# Designing a minibinder against the oxidoreductase YusZ

A binder for this site on YusZ, an oxidoreductase from Agaricomycetes, faces two kinds of chemistry at once. It must cover a helical surface rich in alanine, which offers little to grip, while accommodating the arginines and glutamate scattered around it. Covering a charged group costs it water, so the binder has to offer something in return.

Target sequence: MGALHQKIWLITGTSSGFGKRLVASVLARGDCVIATARNLEKLRAIFPAAERSRLRLMQLDVSDSAETVQQRVKDALSCWGRIDVVVNNAGYGVKAVLEEGGSLAALTQFQTNVFGVLNVTNAVLPHMRERRSGTVVIIGSRSAWRPEVSPAGFYAASKAAVHAIGETYAAELKPFGVRVLIVAPGAFRTEGVHAYPATIHTHVPAYDAARNAGMARFAAVAGNERGDPARAMDLLVDVVKGEGRAAGREWPLWLVLGRDAYTDVRAKVGRLLKTMDAWEDVATDLEFPESAL

Starting binder: MSEEVKEIFADSLIELGGVLKYWKKQGLDIKQQKESFIAYVDELMYLLRDRLTDEELELLKQALVDYFKDYAKKNFGDVEVDNKEFKFN

Folding the sequences together gives this model.
Amino acid sequence: MGALHQKIWLITGTSSGFGKRLVASVLARGDCVIATARNLEKLRAIFPAAERSRLRLMQLDVSDSAETVQQRVKDALSCWGRIDVVVNNAGYGVKAVLEEGGSLAALTQFQTNVFGVLNVTNAVLPHMRERRSGTVVIIGSRSAWRPEVSPAGFYAASKAAVHAIGETYAAELKPFGVRVLIVAPGAFRTEGVHAYPATIHTHVPAYDAARNAGMARFAAVAGNERGDPARAMDLLVDVVKGEGRAAGREWPLWLVLGRDAYTDVRAKVGRLLKTMDAWEDVATDLEFPESAL
Amino acid sequence: MSEEVKEIFADSLIELGGVLKYWKKQGLDIKQQKESFIAYVDELMYLLRDRLTDEELELLKQALVDYFKDYAKKNFGDVEVDNKEFKFN
């Protein structure tokens, strides 16, 4: 029973937030974890050596070159000779008004949140395809459906990009027996809260009031979120393993987490459907006439 | 008023308390804080437009304005907040 059900998880961004709690949840289920973060010393402080019977700690900065990331994944594979689950959790939020941040802020945001997902996942995929088994988890965000919360637009764009990338992976990997899970959390209370200043590459005074409002909102929300990240990560493990609350449920491509996320996603979809209904008669009357065929 | 709506009101007022503390810590003067407050309320009304009725949105806006005016009086002096300064609605 033991080793046949035991999975090996590679998890990015494990020094705080969801990643830290996911490590604890996975270990509590008897699985093995390769926990990674860009700062190995911080990671060692969080996970003392006495807890390492099924835990390996490794340095991995997902924003490094594809070649460097590939080497780190090769090192991770050598820990137990297998990776059953890769969790793309590493990420952060650039705070910028789009016009003030420009494409430089976009590039900075995408390097971690988008290119990091591609580089880590693509490094693991040859292994999973050859085994015809594996699970790719992408930690997205409900922000992909609520981008209008200033100044989180670059973050929201990066999460929308990885949602689309995740759907693409799901389609491409299906013939190889590799599953994909896109997790879209709402607001969960993590200790990884930070007061990063807004990124301004080109100051536009007309945005000062809105930027000040948005920055203040993010600072005020920190520590007051209603979601419990440990409960969220316990559910994620249930889903990946097909256990507990996930037993008997069909595999979800999207796993939206939190009451606030459900409300926001439903509102966004409702607005889109309303617009589509209002314009359908003229927006679908765009085909060549039958006589032109 | 539903329990969900009561929760939104409570959360919004708690959030505003933190927002005002943040602006004060950043050294914004009262003109900057008022301008930022108006932008904050406009964005919040927009974000809540599908979760609250028009009556509930107006009640919340008034509660937030009252909170800000009390805060301004205690820290700076009387401040005028006219309903027409808000762009949302």
């Amino acid at each position: 029973m033991g080793a046949l059900h035991q999975k090996i998880w590679l998890i990015t961004g494990t020094s705080s937030g969801f990643g830290k709690r996911l490590v604890a949840s996975v270990l509590a289920r008897g699985d093995c974890v390769i926990a990674t973060a860009r700062n190995l010393e911080k990671l060692r402080a969080i996970f003392p050596a006495a807890e390492r019977s099924r835990l390996r700690l490794m340095q991995l900065d997902v924003s490094d070159s594809a070649e460097t990331v590939q080497q780190r994944v090769k090192d991770a594979l050598s820990c137990w000779g297998r990776i059953d689950v890769v969790v793309n959790n590493a990420g952060y939020g650039v705070k910028a008004v789009l016009e003030e941040g420009g494409s430089l802020a976009a590039l900075t945001q995408f390097q971690t949140n988008v290119f990091g997902v591609l580089n880590v996942t693509n490094a693991v995929l040859p292994h999973m395809r050859e085994r015809r088994s594996g699970t790719v988890v992408i930690i997205g965000s409900r922000s992909a459906w609520r981008p209008e919360v200033s100044p989180a637009g670059f973050y929201a764009a990066s999460k929308a990009a990885v949602h689309a990338i995740g759907e693409t992976y799901a389609a491409e990997l299906k013939p190889f027996g590799v599953r994909v899970l896109i997790v879209a959390p709402g607001a969960f209370r993590t200790e990884g809260v930070h007061a990063y200043p807004a990124t301004i590459h080109t100051h536009v005074p007309a945005y000062d009031a809105a930027r000040n409002a948005g920055m203040a909102r993010f600072a005020a929300v920190a520590g007051n979120e209603r979601g419990d990240p440990a409960r969220a990560m316990d559910l994620l493990v249930d889903v990946v393993k097909g256990e507990g609350r996930a037993a008997g449920r069909e595999w979800p491509l999207w796993l939206v987490l939190g009451r606030d996320a459900y409300t926001d996603v439903r509102a966004k979809v409702g607005r889109l459907l309303k617009t589509m209904d209002a314009w359908e008669d003229v927006a679908t009357d765009l085909e060549f006439p039958e006589s032109a065929l | 008023m539903s329990e969900e709506v009561k929760e939104i009101f409570a959360d919004s007022l708690i959030e505003l308390g933190g927002v005002l503390k943040y602006w004060k810590k950043q050294g914004l003067d009262i003109k900057q804080q008022k301008e930022s407050f108006i932008a904050y309320v406009d964005e919040l009304m927009y974000l809540l437009r599908d979760r609250l009725t028009d009556e509930e949105l107006e009640l919340l806006k008034q509660a937030l304005v009252d909170y800000f005016k009390d805060y301004a009086k205690k820290n700076f002096g009387d401040v005028e907040v006219d309903n027409k300064e808000f762009k949302f609605n």

All structures and outcomes here are computed predictions, untested by experiment.

The 89-residue binder meets the target mainly through its first two helices and the loop after each. Residues numbered above 89 always belong to the target. Each trial makes two mutations in the parent sequence, the best design so far, so an outcome belongs to the pair.

## Helix 2 and the charges around it

Following E43R and R49I in trial 1, predicted binding is reduced. The binder's Glu43, in helix 2, forms a salt bridge with the target's Arg217 and a hydrogen bond to the backbone of Ser150. Arg43 gives up both, lying against Glu148 and Ser150 and bonding to the Glu148 backbone. In the following loop, Ile49 loses the contact Arg49 makes with Arg271. Placing a positive charge near Arg217 is a plausible cost.

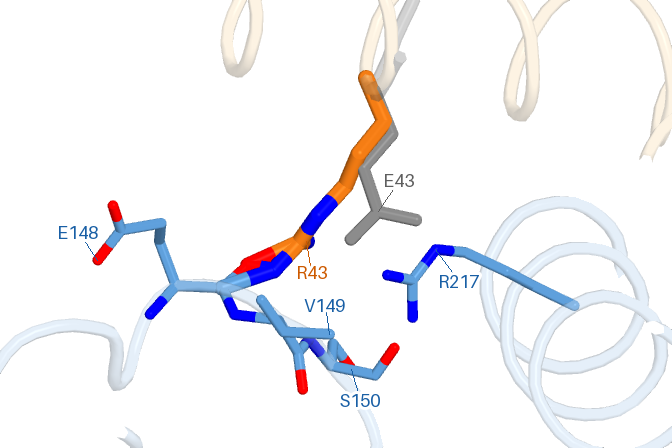
E43R near Glu148, Ser150 and Arg217, with the old side chain gray, the new one orange and target residues blue. Throughout, dashed lines are the polar contacts of just the one model drawn; a bond that most other predictions lack is treated as absent in the text.

Relative to the parent sequence, Y40H and Y46Q in trial 2 make the modelled interaction weaker. Tyr40 rests against Arg217 and hydrogen bonds to it through its own backbone, whereas His40 offers only a hydrogen bond. Gln46 loses the contact of Tyr46 with Glu148. Broad rings can cover the flat and aliphatic parts of charged side chains, and either loss may matter.

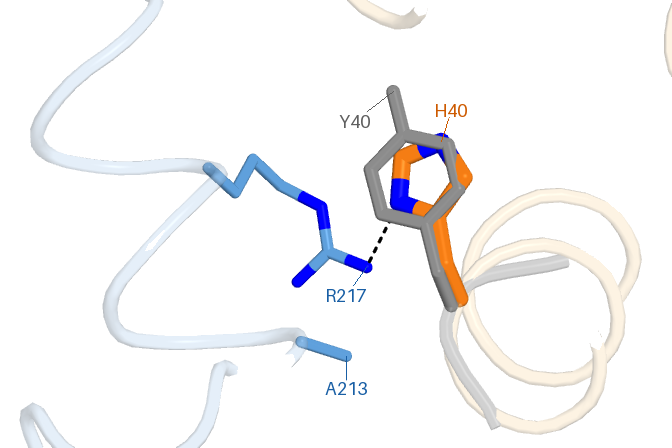
Y40H beside the target's Ala213 and Arg217.

In trial 3, E7M and L47E produce about equivalent predicted binding. Met7, in helix 1, still touches Arg226 but cannot keep the salt bridge. Glu47 trades the nonpolar contacts of Leu47 with Arg146 and Val149 for salt bridges to Arg146 and Arg217. The gains and losses may cancel, and the starting sequence remains the parent.

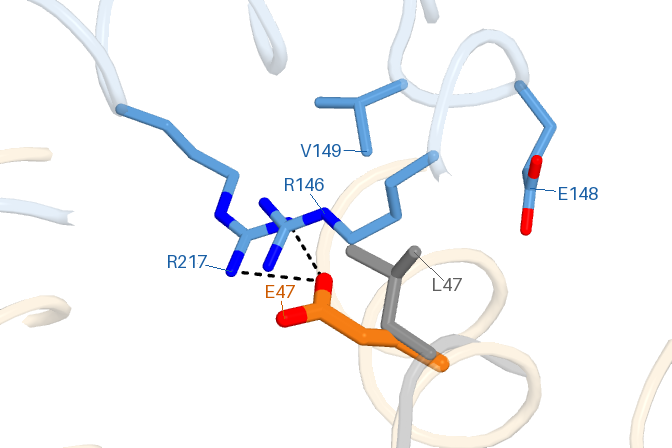
L47E among the target's Arg146, Val149 and Arg217.

Following E43Q and L57K in trial 4, predicted binding is enhanced. Gln43 replaces the salt bridge with a hydrogen bond to Arg217, and bonds to the backbone of Ala210 instead of Ser150. Arg49 also gains a salt bridge with Glu148. An amide both donates and accepts hydrogen bonds without burying a charge, which may suit this spot better than glutamate or arginine. Position 57, in helix 3, has no lasting target contact before or after, though it could act through the fold. Both mutations are carried forward.

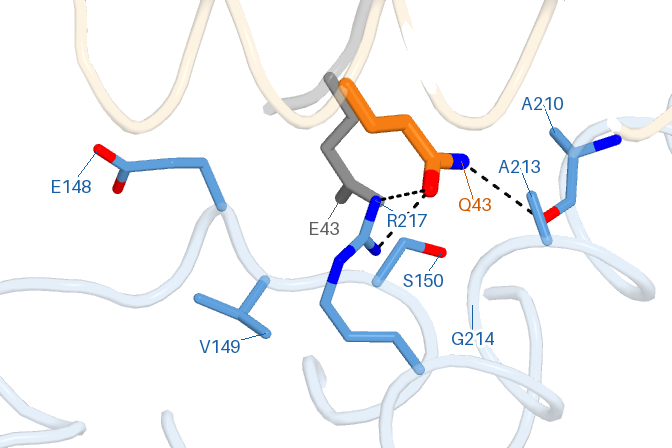
E43Q with the target's Ser150, Ala210 and Arg217.

## The alanine-rich helix and its flanks

Against this new parent sequence, I14F and N83D in trial 5 make the modelled interaction neither stronger nor weaker. Phe14 reaches from helix 1 to Asn224, where Ile14 has no stable contact, and loop position 83 engages the target in neither form. An extra contact need not bring a net gain.

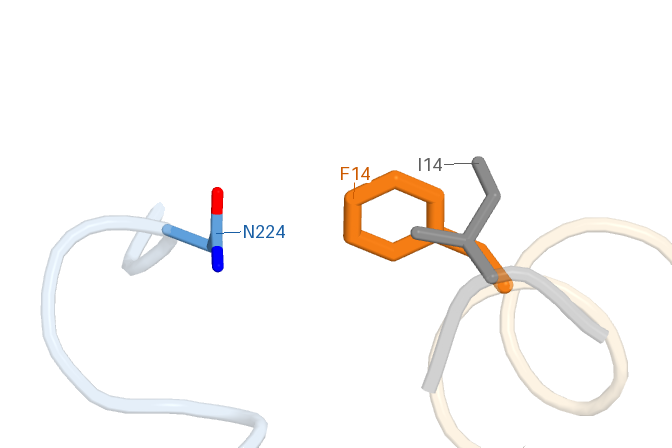
I14F beside the target's Asn224.

In trial 6, S36K and Y46S produce much looser predicted binding. Ser36, in helix 2, only grazes Ala209, Asn212 and Ala213, while Tyr46 lies against Glu148. The mutant cannot be placed reliably on the target, so its contacts are unknown. Lysine may crowd a space that fits serine, and removing the tyrosine may cost support at the other end of the helix.

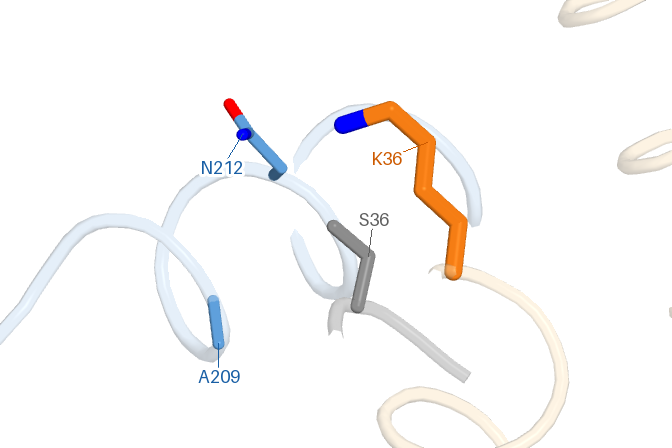
S36K near the target's Ala209 and Asn212.

Following W23F and R49S in trial 7, predicted binding is essentially unaltered. Phe23, in helix 1, covers Asn212, Ala213 and Ala216 as Trp23 does, but lacks the indole NH that bonds to the Asn212 backbone. Ser49 loses both the salt bridge to Glu148 and the contact with Arg271, where two positive charges sit close together. Losing an attraction along with a repulsion may roughly balance. Neither mutation is kept.

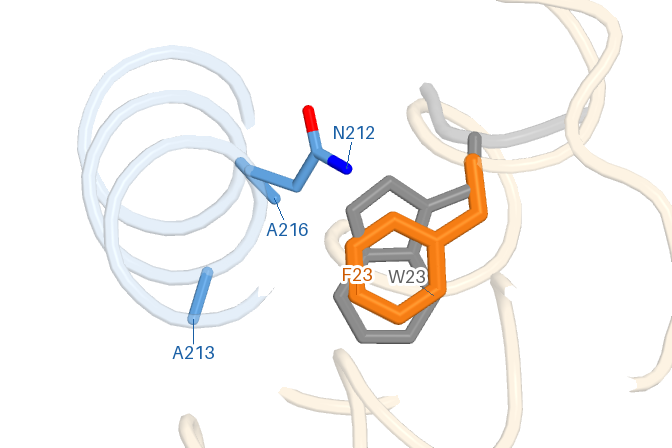
W23F over the target's Asn212, Ala213 and Ala216.

## The salt bridges and neighboring packing

Relative to the parent sequence, E15K and D50V in trial 8 make the predicted interaction weaker. Glu15, in helix 1, lies against Arg217 and pairs with its charge, while Lys15 merely brushes Ala220. In the loop, Val50 touches Ala267 but gives up the salt bridge from Asp50 to Arg271. The bridge from Asp11 to Arg226 also disappears. Tyr46 gains a hydrogen bond to Glu148 and Leu47 a contact with Arg146, apparently too little to replace three ion pairs.

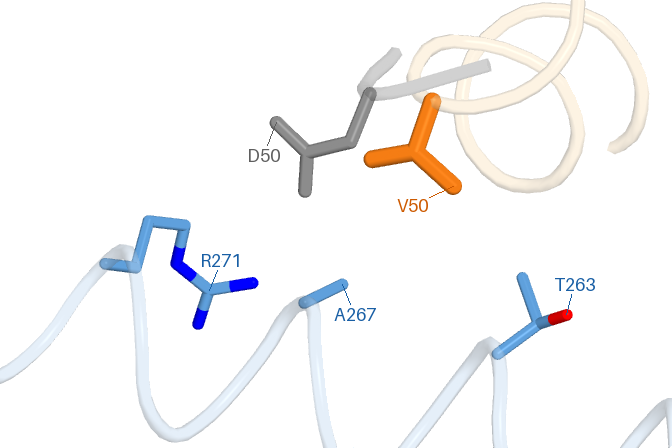
D50V near the target's Ala267 and Arg271.

In trial 9, D11T and V19I, both in helix 1, produce looser modelled binding. Neutral Thr11 loses the salt bridge to Arg226. Ile19 keeps the contact of Val19 with Ala216 and adds Arg217, but Trp23 and Leu28 come away from Asn212, and Tyr40 loses its backbone bond to Arg217. The extra carbon may shift a close fit, or the missing charge may be responsible.

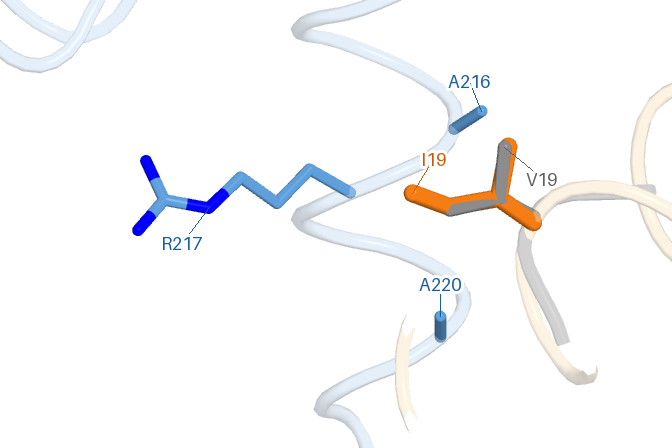
V19I beside the target's Ala216, Arg217 and Ala220.

Following Y40Q and Y46F in trial 10, predicted binding is greatly reduced. Like histidine earlier, Gln40 hydrogen bonds to Arg217 without lying against it, and Trp23 loses its packing with Asn212. Phe46 still contacts Glu148, which points toward position 40 as a source of the loss. The missing hydroxyl at 46 could also contribute, however.

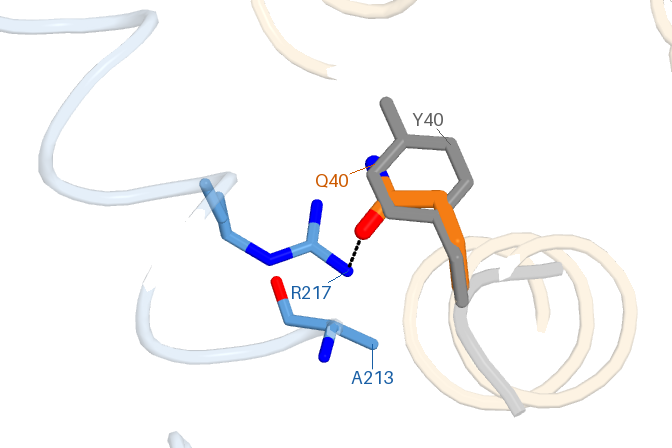
Y40Q beside the target's Ala213 and Arg217.

Compared with the parent sequence, E7R and L28N in trial 11 leave the modelled interaction about as strong. Arg7 loses the salt bridge to Arg226. In the loop after helix 1, Asn28 hydrogen bonds to Asn212 where Leu28 packs against it, and Ser36 takes over from Trp23 in packing with that residue. Together with trial 3, this suggests that the Glu7 bridge is dispensable. The parent stays unchanged.

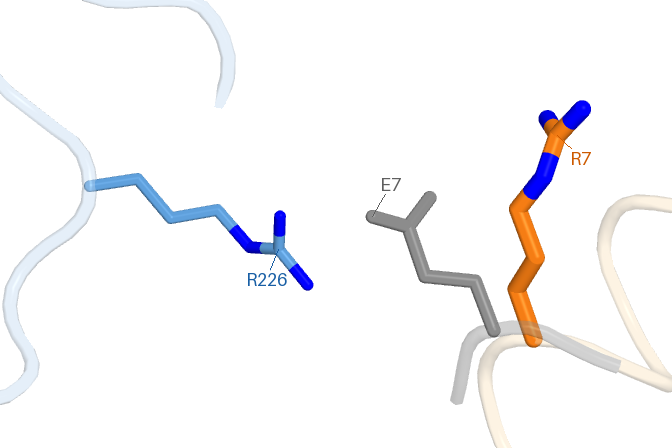
E7R near the target's Arg226.

## Helix 1 and its surroundings

In trial 12, G18Y and W23L produce looser predicted binding. Tyr18 lies against Ala220, which Gly18 scarcely reaches. Leu23 keeps Asn212 and Ala216 but loses Ala213 and the backbone hydrogen bond. Phenylalanine lacks that bond too and is tolerated in trial 7, so reduced coverage at 23 or added bulk at 18 is the likelier cause.

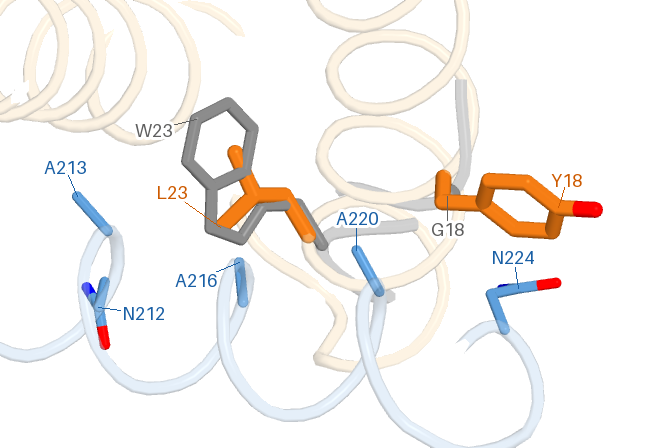
W23L and G18Y along the target's Asn212, Ala213, Ala216 and Ala220.

Following E15D and Y46K in trial 13, predicted binding is sharply reduced. Asp15 keeps the negative charge but, being one carbon shorter, loses Arg217 and only skims Ala220. Lys46 forms no lasting contact, although its charge complements Glu148. Leu47 picks up Arg217 without rescuing the design. The right charge seems to help only when length and position let it meet a partner.

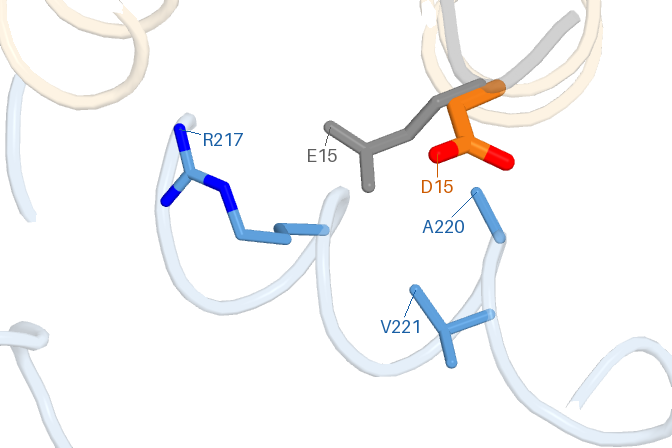
E15D near the target's Arg217 and Ala220.

Relative to the parent sequence, W23F and I30P in trial 14 make the predicted interaction stronger. Phe23 again covers Asn212, Ala213 and Ala216 without the indole's hydrogen bond. Neither Ile30 nor Pro30 holds a target contact, so the contacts do not explain the gain. Proline often suits the start of a helix and might steady helix 2, but neither mutation is tested alone. Both are kept.

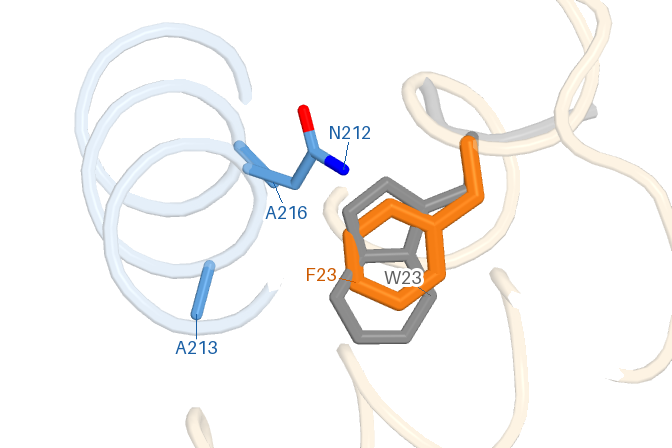
W23F against the target's Asn212, Ala213 and Ala216.

## The interface as a whole

The best design carries W23F, I30P, E43Q and L57K. Its predicted binding is far better than that of the starting sequence, and its interface is modelled with confidence.

Final binder: MSEEVKEIFADSLIELGGVLKYFKKQGLDPKQQKESFIAYVDQLMYLLRDRLTDEEKELLKQALVDYFKDYAKKNFGDVEVDNKEFKFN

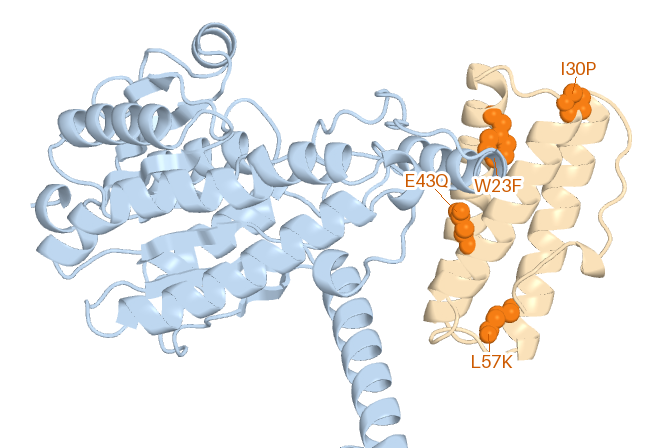
The final complex, with the target pale blue, the binder pale orange and side chains that differ from the start as orange spheres.

The predictions favor a binder that surrounds the target's Arg217 with a full-length glutamate at 15, a tyrosine at 40 and a neutral glutamine at 43. Over the alanine-rich helix, they favor an aromatic ring at 23, with Val19 and the untested Tyr22 alongside and small residues at 18 and 36. Tyr46 against Glu148 appears worth keeping, since every pair that replaces it fares worse, as do those removing Asp11 from Arg226 or Asp50 from Arg271. Positions 7, 14, 28, 47 and 49 look more forgiving.

Because the mutations come in pairs, each preference is an inference. With that caveat, the predictions argue against positive charges at 15 and 43, a shortened acid at 15, replacing the interface rings with nonaromatic side chains, and adding bulk where the binder already lies close to the target's alanines.